Variants of a minibinder against the regulator of nucleoside diphosphate kinase from Chitinophaga

Target sequence: MQKVKHQLVFREDDYEMLTACLNDAQRESAFGAHVMATLKADFKRGIRVSRDEFPADVVRLNSRVKLKEAGNNKVMELVLVMPDEADIKQRKISVMAPVGVALIGFREGQEVMWQVPSGQKTFTIVEVENQD

Starting binder sequence: SEEAENRRIKKEAIEAVDKAAEELYPGDDPKELKKIARKVARYLRRLMKKYKDNPELQRFLRRGLRYVKRALRRGIYLYKINKEVLGEEDEEQ

Nothing was measured experimentally; all structures and all effects on binding were computed predictions.

Round 1. With glycine in place of Ile81 and glutamate in place of Leu86, the binder was predicted to bind worse than the starting design, which served as the reference until bettered. These helix 3 residues had covered nonpolar target side chains: Ile88 and Ile93 for the first, Met76 and Trp114 for the second. The variant could not be placed reliably. Lost hydrophobic packing was a likely cause, though neither mutation was tested alone.

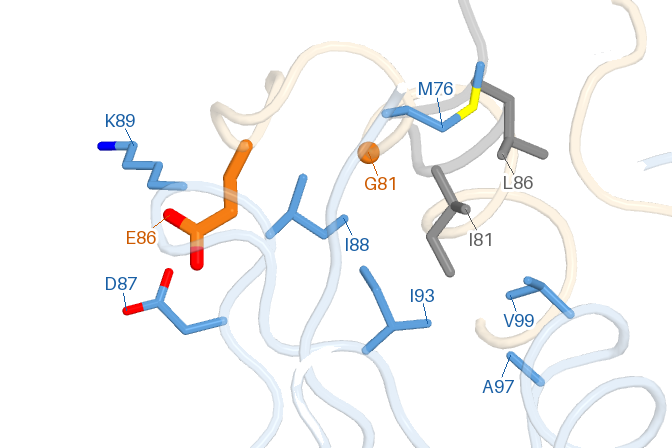
Glycine in place of Ile81 and glutamate in place of Leu86, overlaid on the reference pose, with old side chains gray, new ones orange and target residues, including Met76, Ile88 and Ile93, blue. Throughout, dashed lines are the polar contacts of just the one model drawn; the text goes by what most predictions agree on, which may be fewer bonds.

Round 2. Isoleucine in place of Tyr67 gave a variant predicted to bind worse. The tyrosine, on helix 3, had rested against the target loop at Phe31 and Gly32. No dependable binding mode emerged, but a shorter, branched side chain plausibly covered this loop less well than a flat ring.

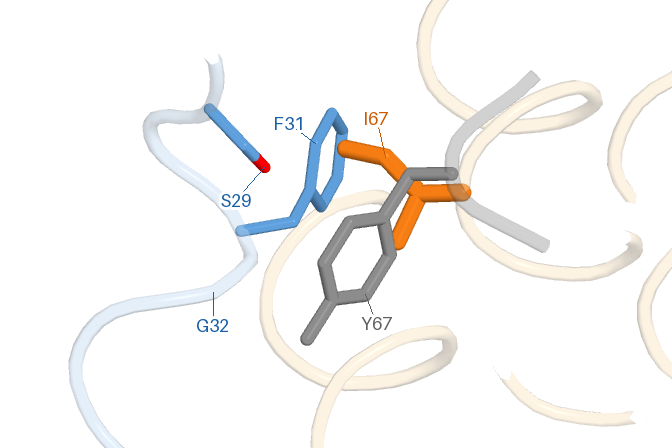
Isoleucine in place of Tyr67, beside target Ser29, Phe31 and Gly32.

Round 3. Tryptophan in place of Val17, together with valine in place of Ile81, worsened predicted binding. Val17 on helix 1 had met target Phe31, while Ile81 had met target Ile88 and Ile93. Crowding at the first site or thinner packing at the second could have been responsible; the modelled complex was too uncertain to tell.

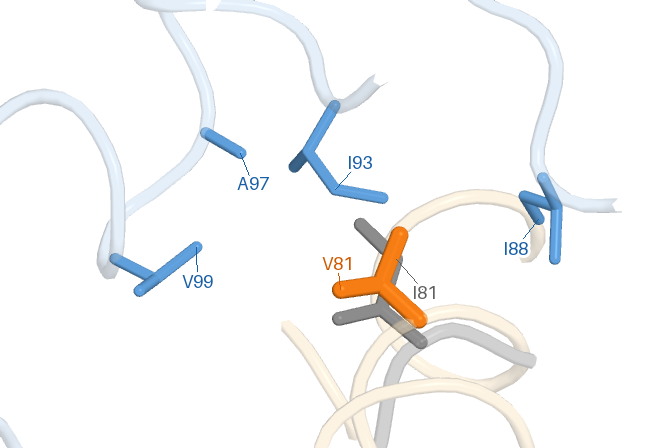
Valine in place of Ile81, with target Ile88, Ile93, Ala97 and Val99.

Round 4. A variant with methionine in place of Tyr25 and valine in place of Tyr67 was predicted to bind worse, and its orientation was unresolved. It lacked two aromatic rings, one from helix 1 that had lain on target Pro98 and one that had covered target Phe31 and Gly32. The result agreed with round 2, but left the cost of the methionine unknown.

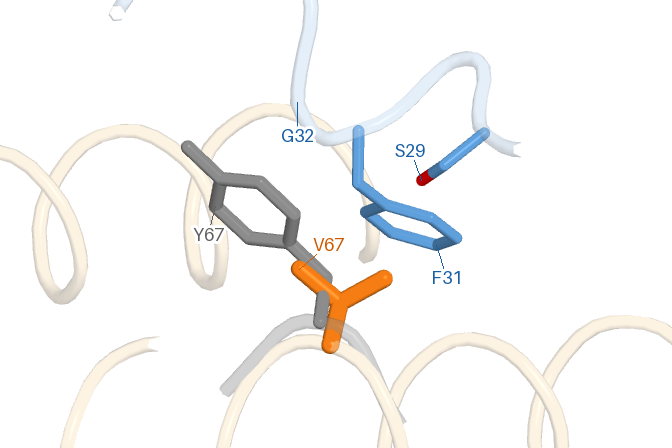
Valine in place of Tyr67, near target Ser29, Phe31 and Gly32.

Round 5. With serine in place of Phe60, the design was expected to bind worse. This helix 3 phenylalanine had been one of several binder side chains gathered around target Phe31. A small hydroxyl group probably could not supply the same nonpolar cover, although the serine's contacts could not be established.

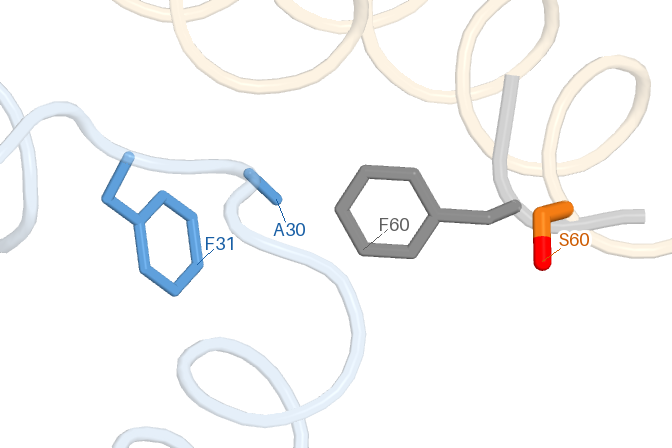
Serine in place of Phe60, with target Ala30 and Phe31.

Round 6. Two loop mutations, tryptophan in place of Asp28 and serine in place of Glu88, made predicted binding worse. Asp28 had touched target Pro117, and Glu88 had lain against target Val116 and Lys121 while hydrogen bonding to target Ser118. Losing these polar interactions may have mattered, as may the tryptophan's bulk, but there was no trustworthy complex to inspect.

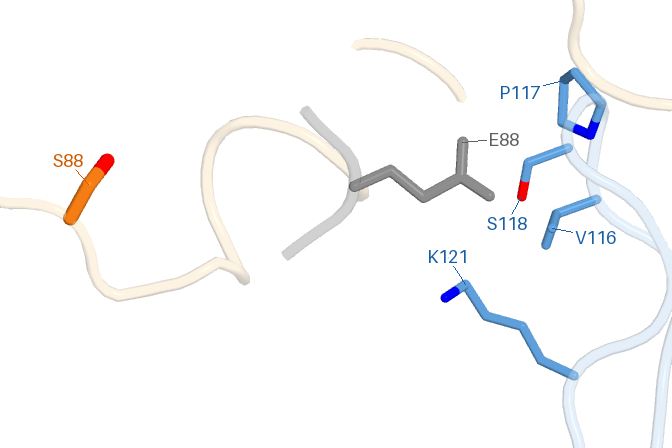
Serine in place of Glu88, overlaid on the reference pose near target Val116, Pro117, Ser118 and Lys121.

Round 7. The binder carrying tyrosine in place of Arg70 was predicted to bind worse. From helix 3, the arginine had only grazed target Glu28 and Ser29, and the variant's position remained uncertain. These slight contacts did not explain the result.

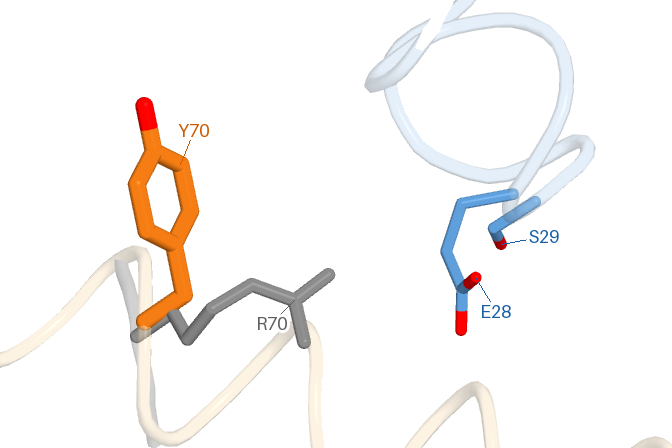
Tyrosine in place of Arg70, beside target Glu28 and Ser29.

Round 8. Glutamate in place of Ile14 led to worse predicted binding. The isoleucine, on helix 1, had pressed against target Phe31. Although the new arrangement was unclear, a carboxylate is costly to remove from water and would probably have been a poor partner for that ring.

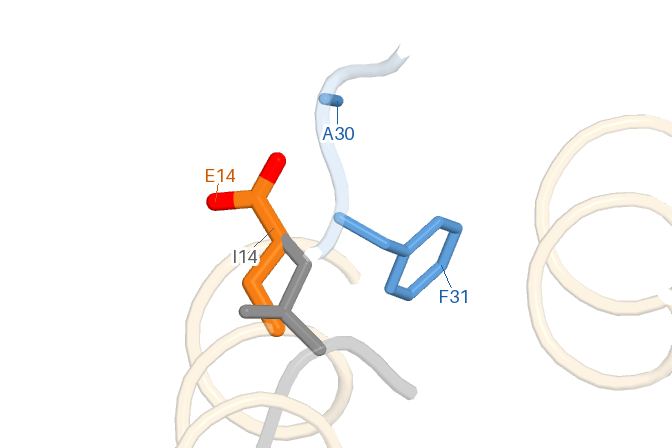
Glutamate in place of Ile14, with target Ala30 and Phe31.

Round 9. Given tryptophan in place of Ile14, the binder was predicted to bind far worse, with no convincing placement on the target. Hydrophobicity alone was apparently insufficient next to target Phe31. The large indole may not have fitted the space that isoleucine had filled.

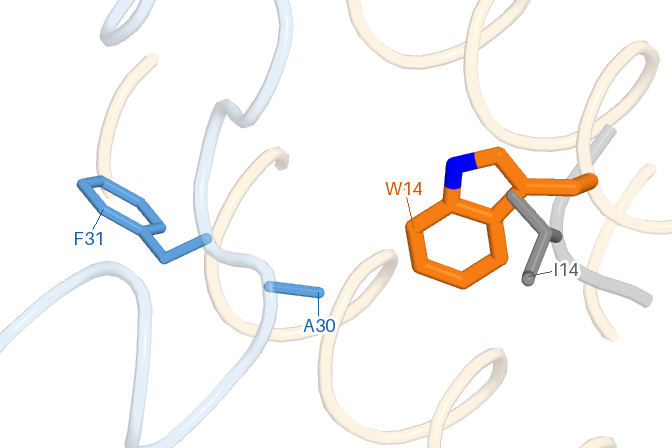
Tryptophan in place of Ile14, near target Ala30 and Phe31.

Round 10. Predicted binding was worse with glutamine in place of Ile14. Its contacts could not be assigned, but since glutamine is neutral, charge was probably not the whole problem in round 8. The three replacements suggested that target Phe31 needed a nonpolar neighbor of moderate size here.

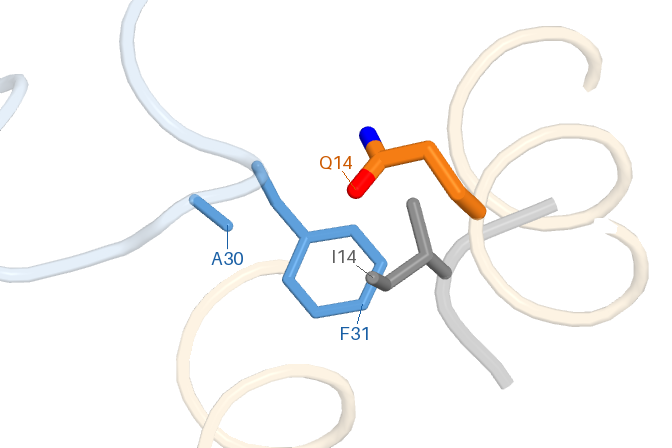
Glutamine in place of Ile14, beside target Ala30 and Phe31.

Round 11. Glutamate in place of Arg63 produced a design predicted to bind better, which became the reference. The helix 3 arginine had brushed target Glu28 and Phe31; the glutamate brushed only Phe31. Elsewhere, binder Asp18 gained packing on target Gly32 and a hydrogen bond to the backbone of target Ala33, and binder Glu22 gained one to target His34. Binder Pro26 and Ile81 lost their packing on target Pro117 and Ile88, respectively. The benefit may therefore have been indirect, through better seating of helix 1.

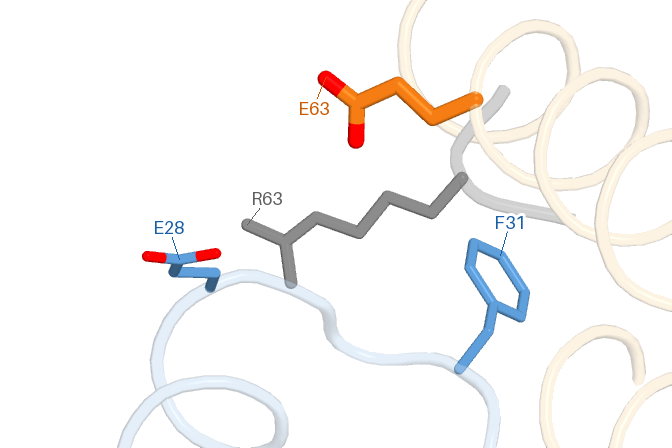
Glutamate in place of Arg63, with target Glu28 and Phe31.

Round 12. With lysine in place of Glu63 and proline in place of Tyr67, the variant was predicted to bind far worse and had no well-defined bound position. Lysine restored a positive charge near target Phe31, while proline removed the ring that had covered target Phe31 and Gly32. Lacking a backbone amide hydrogen, proline may also have distorted helix 3. The two effects were not separated.

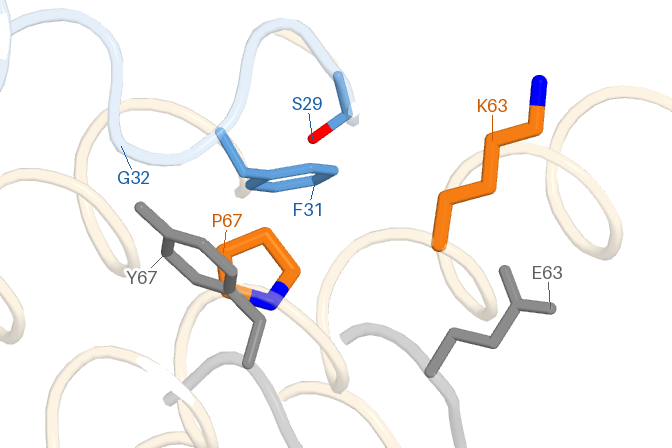
Lysine in place of Glu63 and proline in place of Tyr67, near target Ser29, Phe31 and Gly32.

Round 13. Glutamate in place of both Asp18 and Val85 worsened computed binding and left the geometry in doubt. Asp18 had hydrogen bonded to the target backbone at Gly32, Ala33 and His34, where a helix begins, and Val85 had contacted target Arg91. An extra methylene could have misaligned those bonds, or a charge could have been unwelcome at position 85.

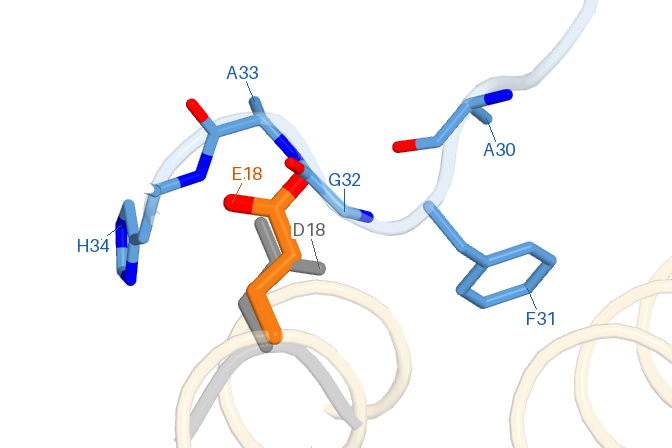
Glutamate in place of Asp18, overlaid on the reference pose beside target Ala30 through His34.

Round 14. Histidine in place of Leu78 yielded a design predicted to bind far better, and it was carried forward. In the reference, this helix 3 leucine had only skimmed target Val99 and Trp114. Histidine settled against target Ala97 and Pro98, as leucine had in the starting design. Binder Leu86 gained contact with target Val99, while binder Tyr77 lost a hydrogen bond to the target Lys92 backbone and packing on target Ile93, and binder Glu88 lost packing on target Val116. A compact, flat ring may have suited the proline surface.

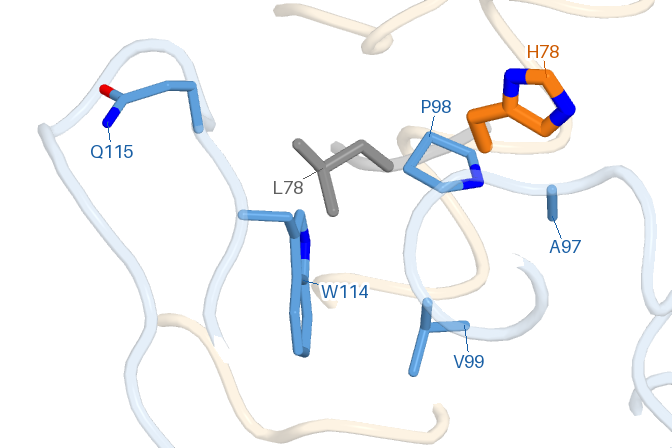
Histidine in place of Leu78, with target Ala97, Pro98, Val99 and Trp114.

Round 15. The variant combining glutamine in place of Ile81 with methionine in place of Glu84 was predicted to bind better and became the reference. Glutamine kept the contacts with target Ile88 and Ile93. Whereas glutamate had scarcely reached target Ile88 and Arg91, methionine lay against target Arg91 and Ile93. Binder Tyr77 gained target Ala86 and moved its hydrogen bond along the target backbone from Ser94 to Ile88, and binder Val85 exchanged target Leu78 and Arg91 for Val99. Added nonpolar packing was a plausible explanation, but neither mutation could be credited alone.

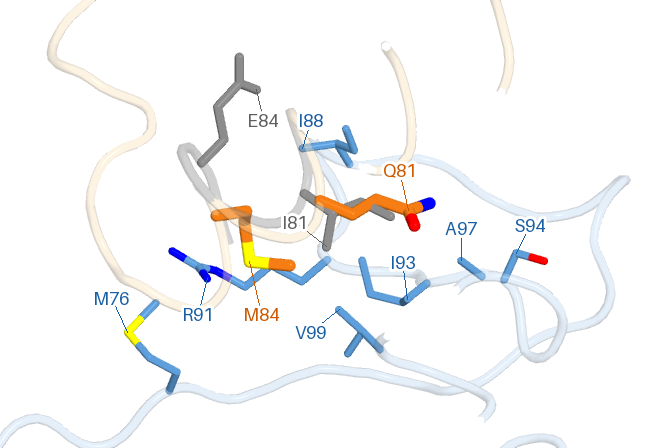
Glutamine in place of Ile81 and methionine in place of Glu84, near target Ile88, Arg91 and Ile93.

Round 16. Leucine in place of Ala21 and phenylalanine in place of His78 together made predicted binding far worse. The helix 1 alanine had lightly touched target Val35, but leucine found no stable partner. Phenylalanine retained target Ala97 and Pro98. Binder Glu22, Tyr25 and Phe60 lost packing on target His34, Val35 and Ala30, respectively, suggesting that extra bulk at either site had shifted the binder.

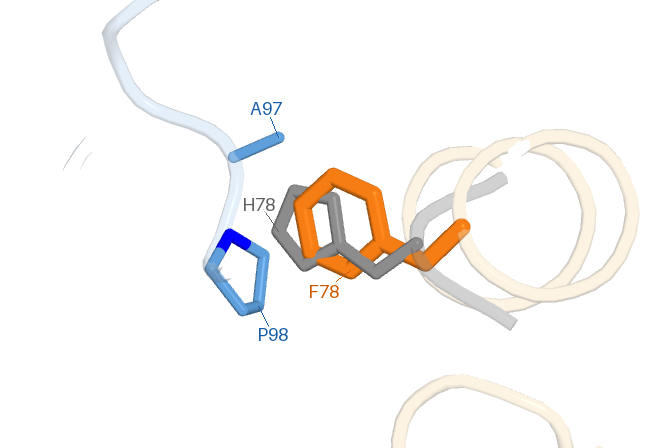
Phenylalanine in place of His78, beside target Ala97 and Pro98.

Round 17. With methionine in place of Ala13 on helix 1, the design was expected to bind worse. Both residues made only marginal contact with target Phe31, so the interface offered no clear explanation.

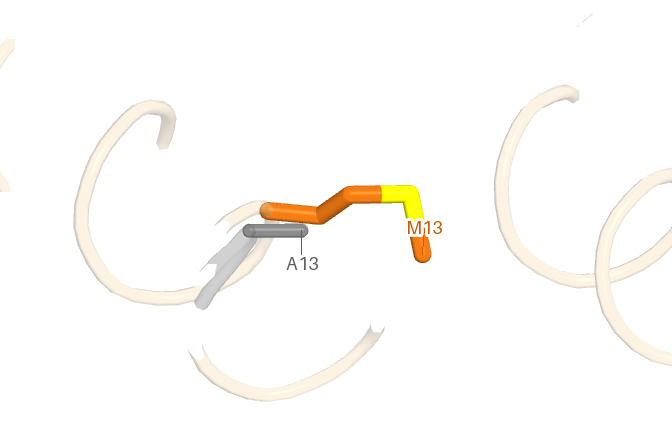
Methionine in place of Ala13, with no target residue close enough to be drawn.

Round 18. A design with glutamate in place of Ile14 and leucine in place of Val85 was predicted to bind far worse. Glutamate kept the contact with target Phe31 but lost target Ala30. Position 85 retained target Val99 and traded target Trp114 and Phe123 for Leu78 and Ile93. Binder Tyr79 gained target Pro117, while binder Tyr77 and Met84 lost target Ala86 and Ile93, respectively. Round 8 implicated the glutamate; the leucine's share remained unknown.

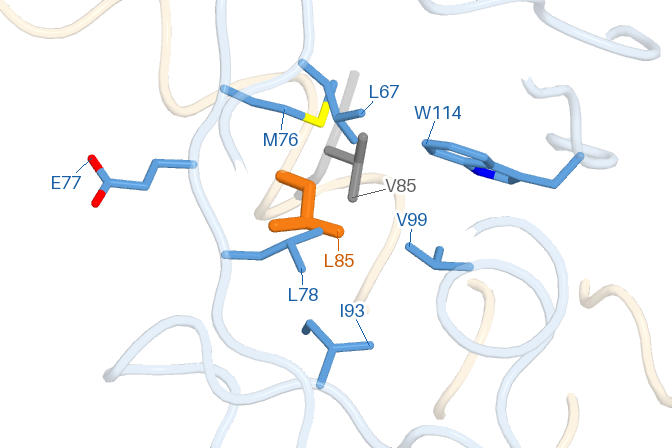
Leucine in place of Val85, among target Leu78, Ile93, Val99 and Trp114.

Round 19. Glutamine in place of His78 gave worse predicted binding. Both side chains lay against target Ala97 and Pro98, so a change of partners was not the explanation. As histidine had also outperformed leucine, its rigid ring may have fitted better than either flexible chain.

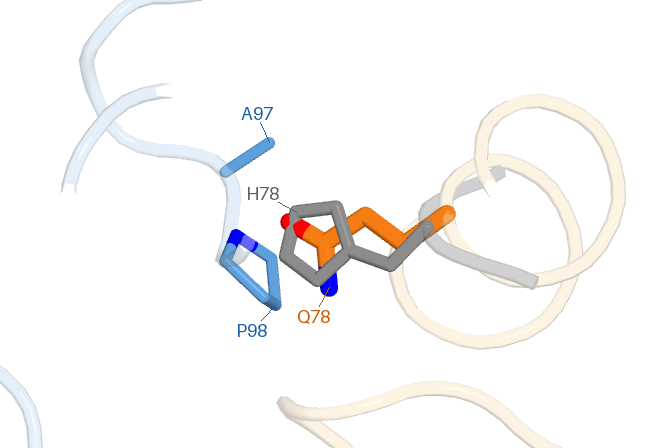
Glutamine in place of His78, with target Ala97 and Pro98.

The best design was that of round 15, predicted to bind far better than the start and with a confidently modelled interface. It carried glutamate in place of Arg63, histidine in place of Leu78, glutamine in place of Ile81 and methionine in place of Glu84.

Final binder sequence: SEEAENRRIKKEAIEAVDKAAEELYPGDDPKELKKIARKVARYLRRLMKKYKDNPELQRFLREGLRYVKRALRRGIYHYKQNKMVLGEEDEEQ

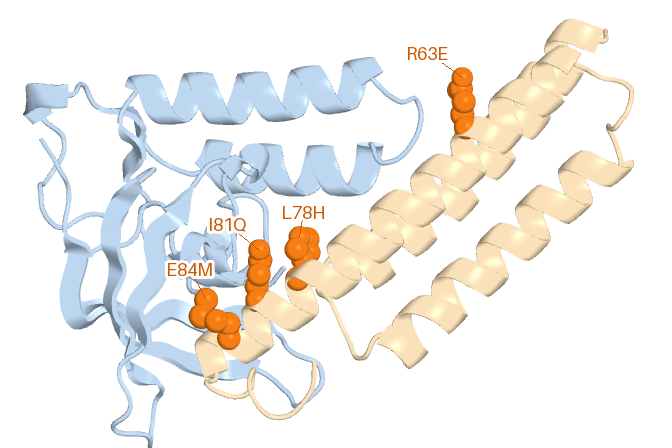
The whole final complex, with the target pale blue, the binder pale orange and side chains that differ from the start as orange spheres.

The predictions favored a binder that enclosed target Phe31 with moderately sized aliphatic side chains at positions 14 and 17 and aromatic rings at 60 and 67, with glutamate preferred to arginine at 63. Next to this cluster, the best design used the carboxylates of Asp18 and Glu22 to hydrogen bond at the start of the target helix containing His34.

Around target Pro98, the predictions favored histidine at binder position 78, alongside Tyr25. Binder Tyr77 and the jointly introduced Gln81 and Met84 covered the target patch of Ile88, Arg91 and Ile93, while nonpolar binder Val85 and Leu86 met target Phe123 and its neighbors. The changes to avoid, by prediction, were polar or oversized residues at 14, loss of the rings at 60, 67 or 78, methionine at 13 and tyrosine at 70. Glycine or proline in helix 3, glutamate at 85 or 86, and extra bulk at 17 or 21 were also disfavored, though only ever tested alongside a second mutation.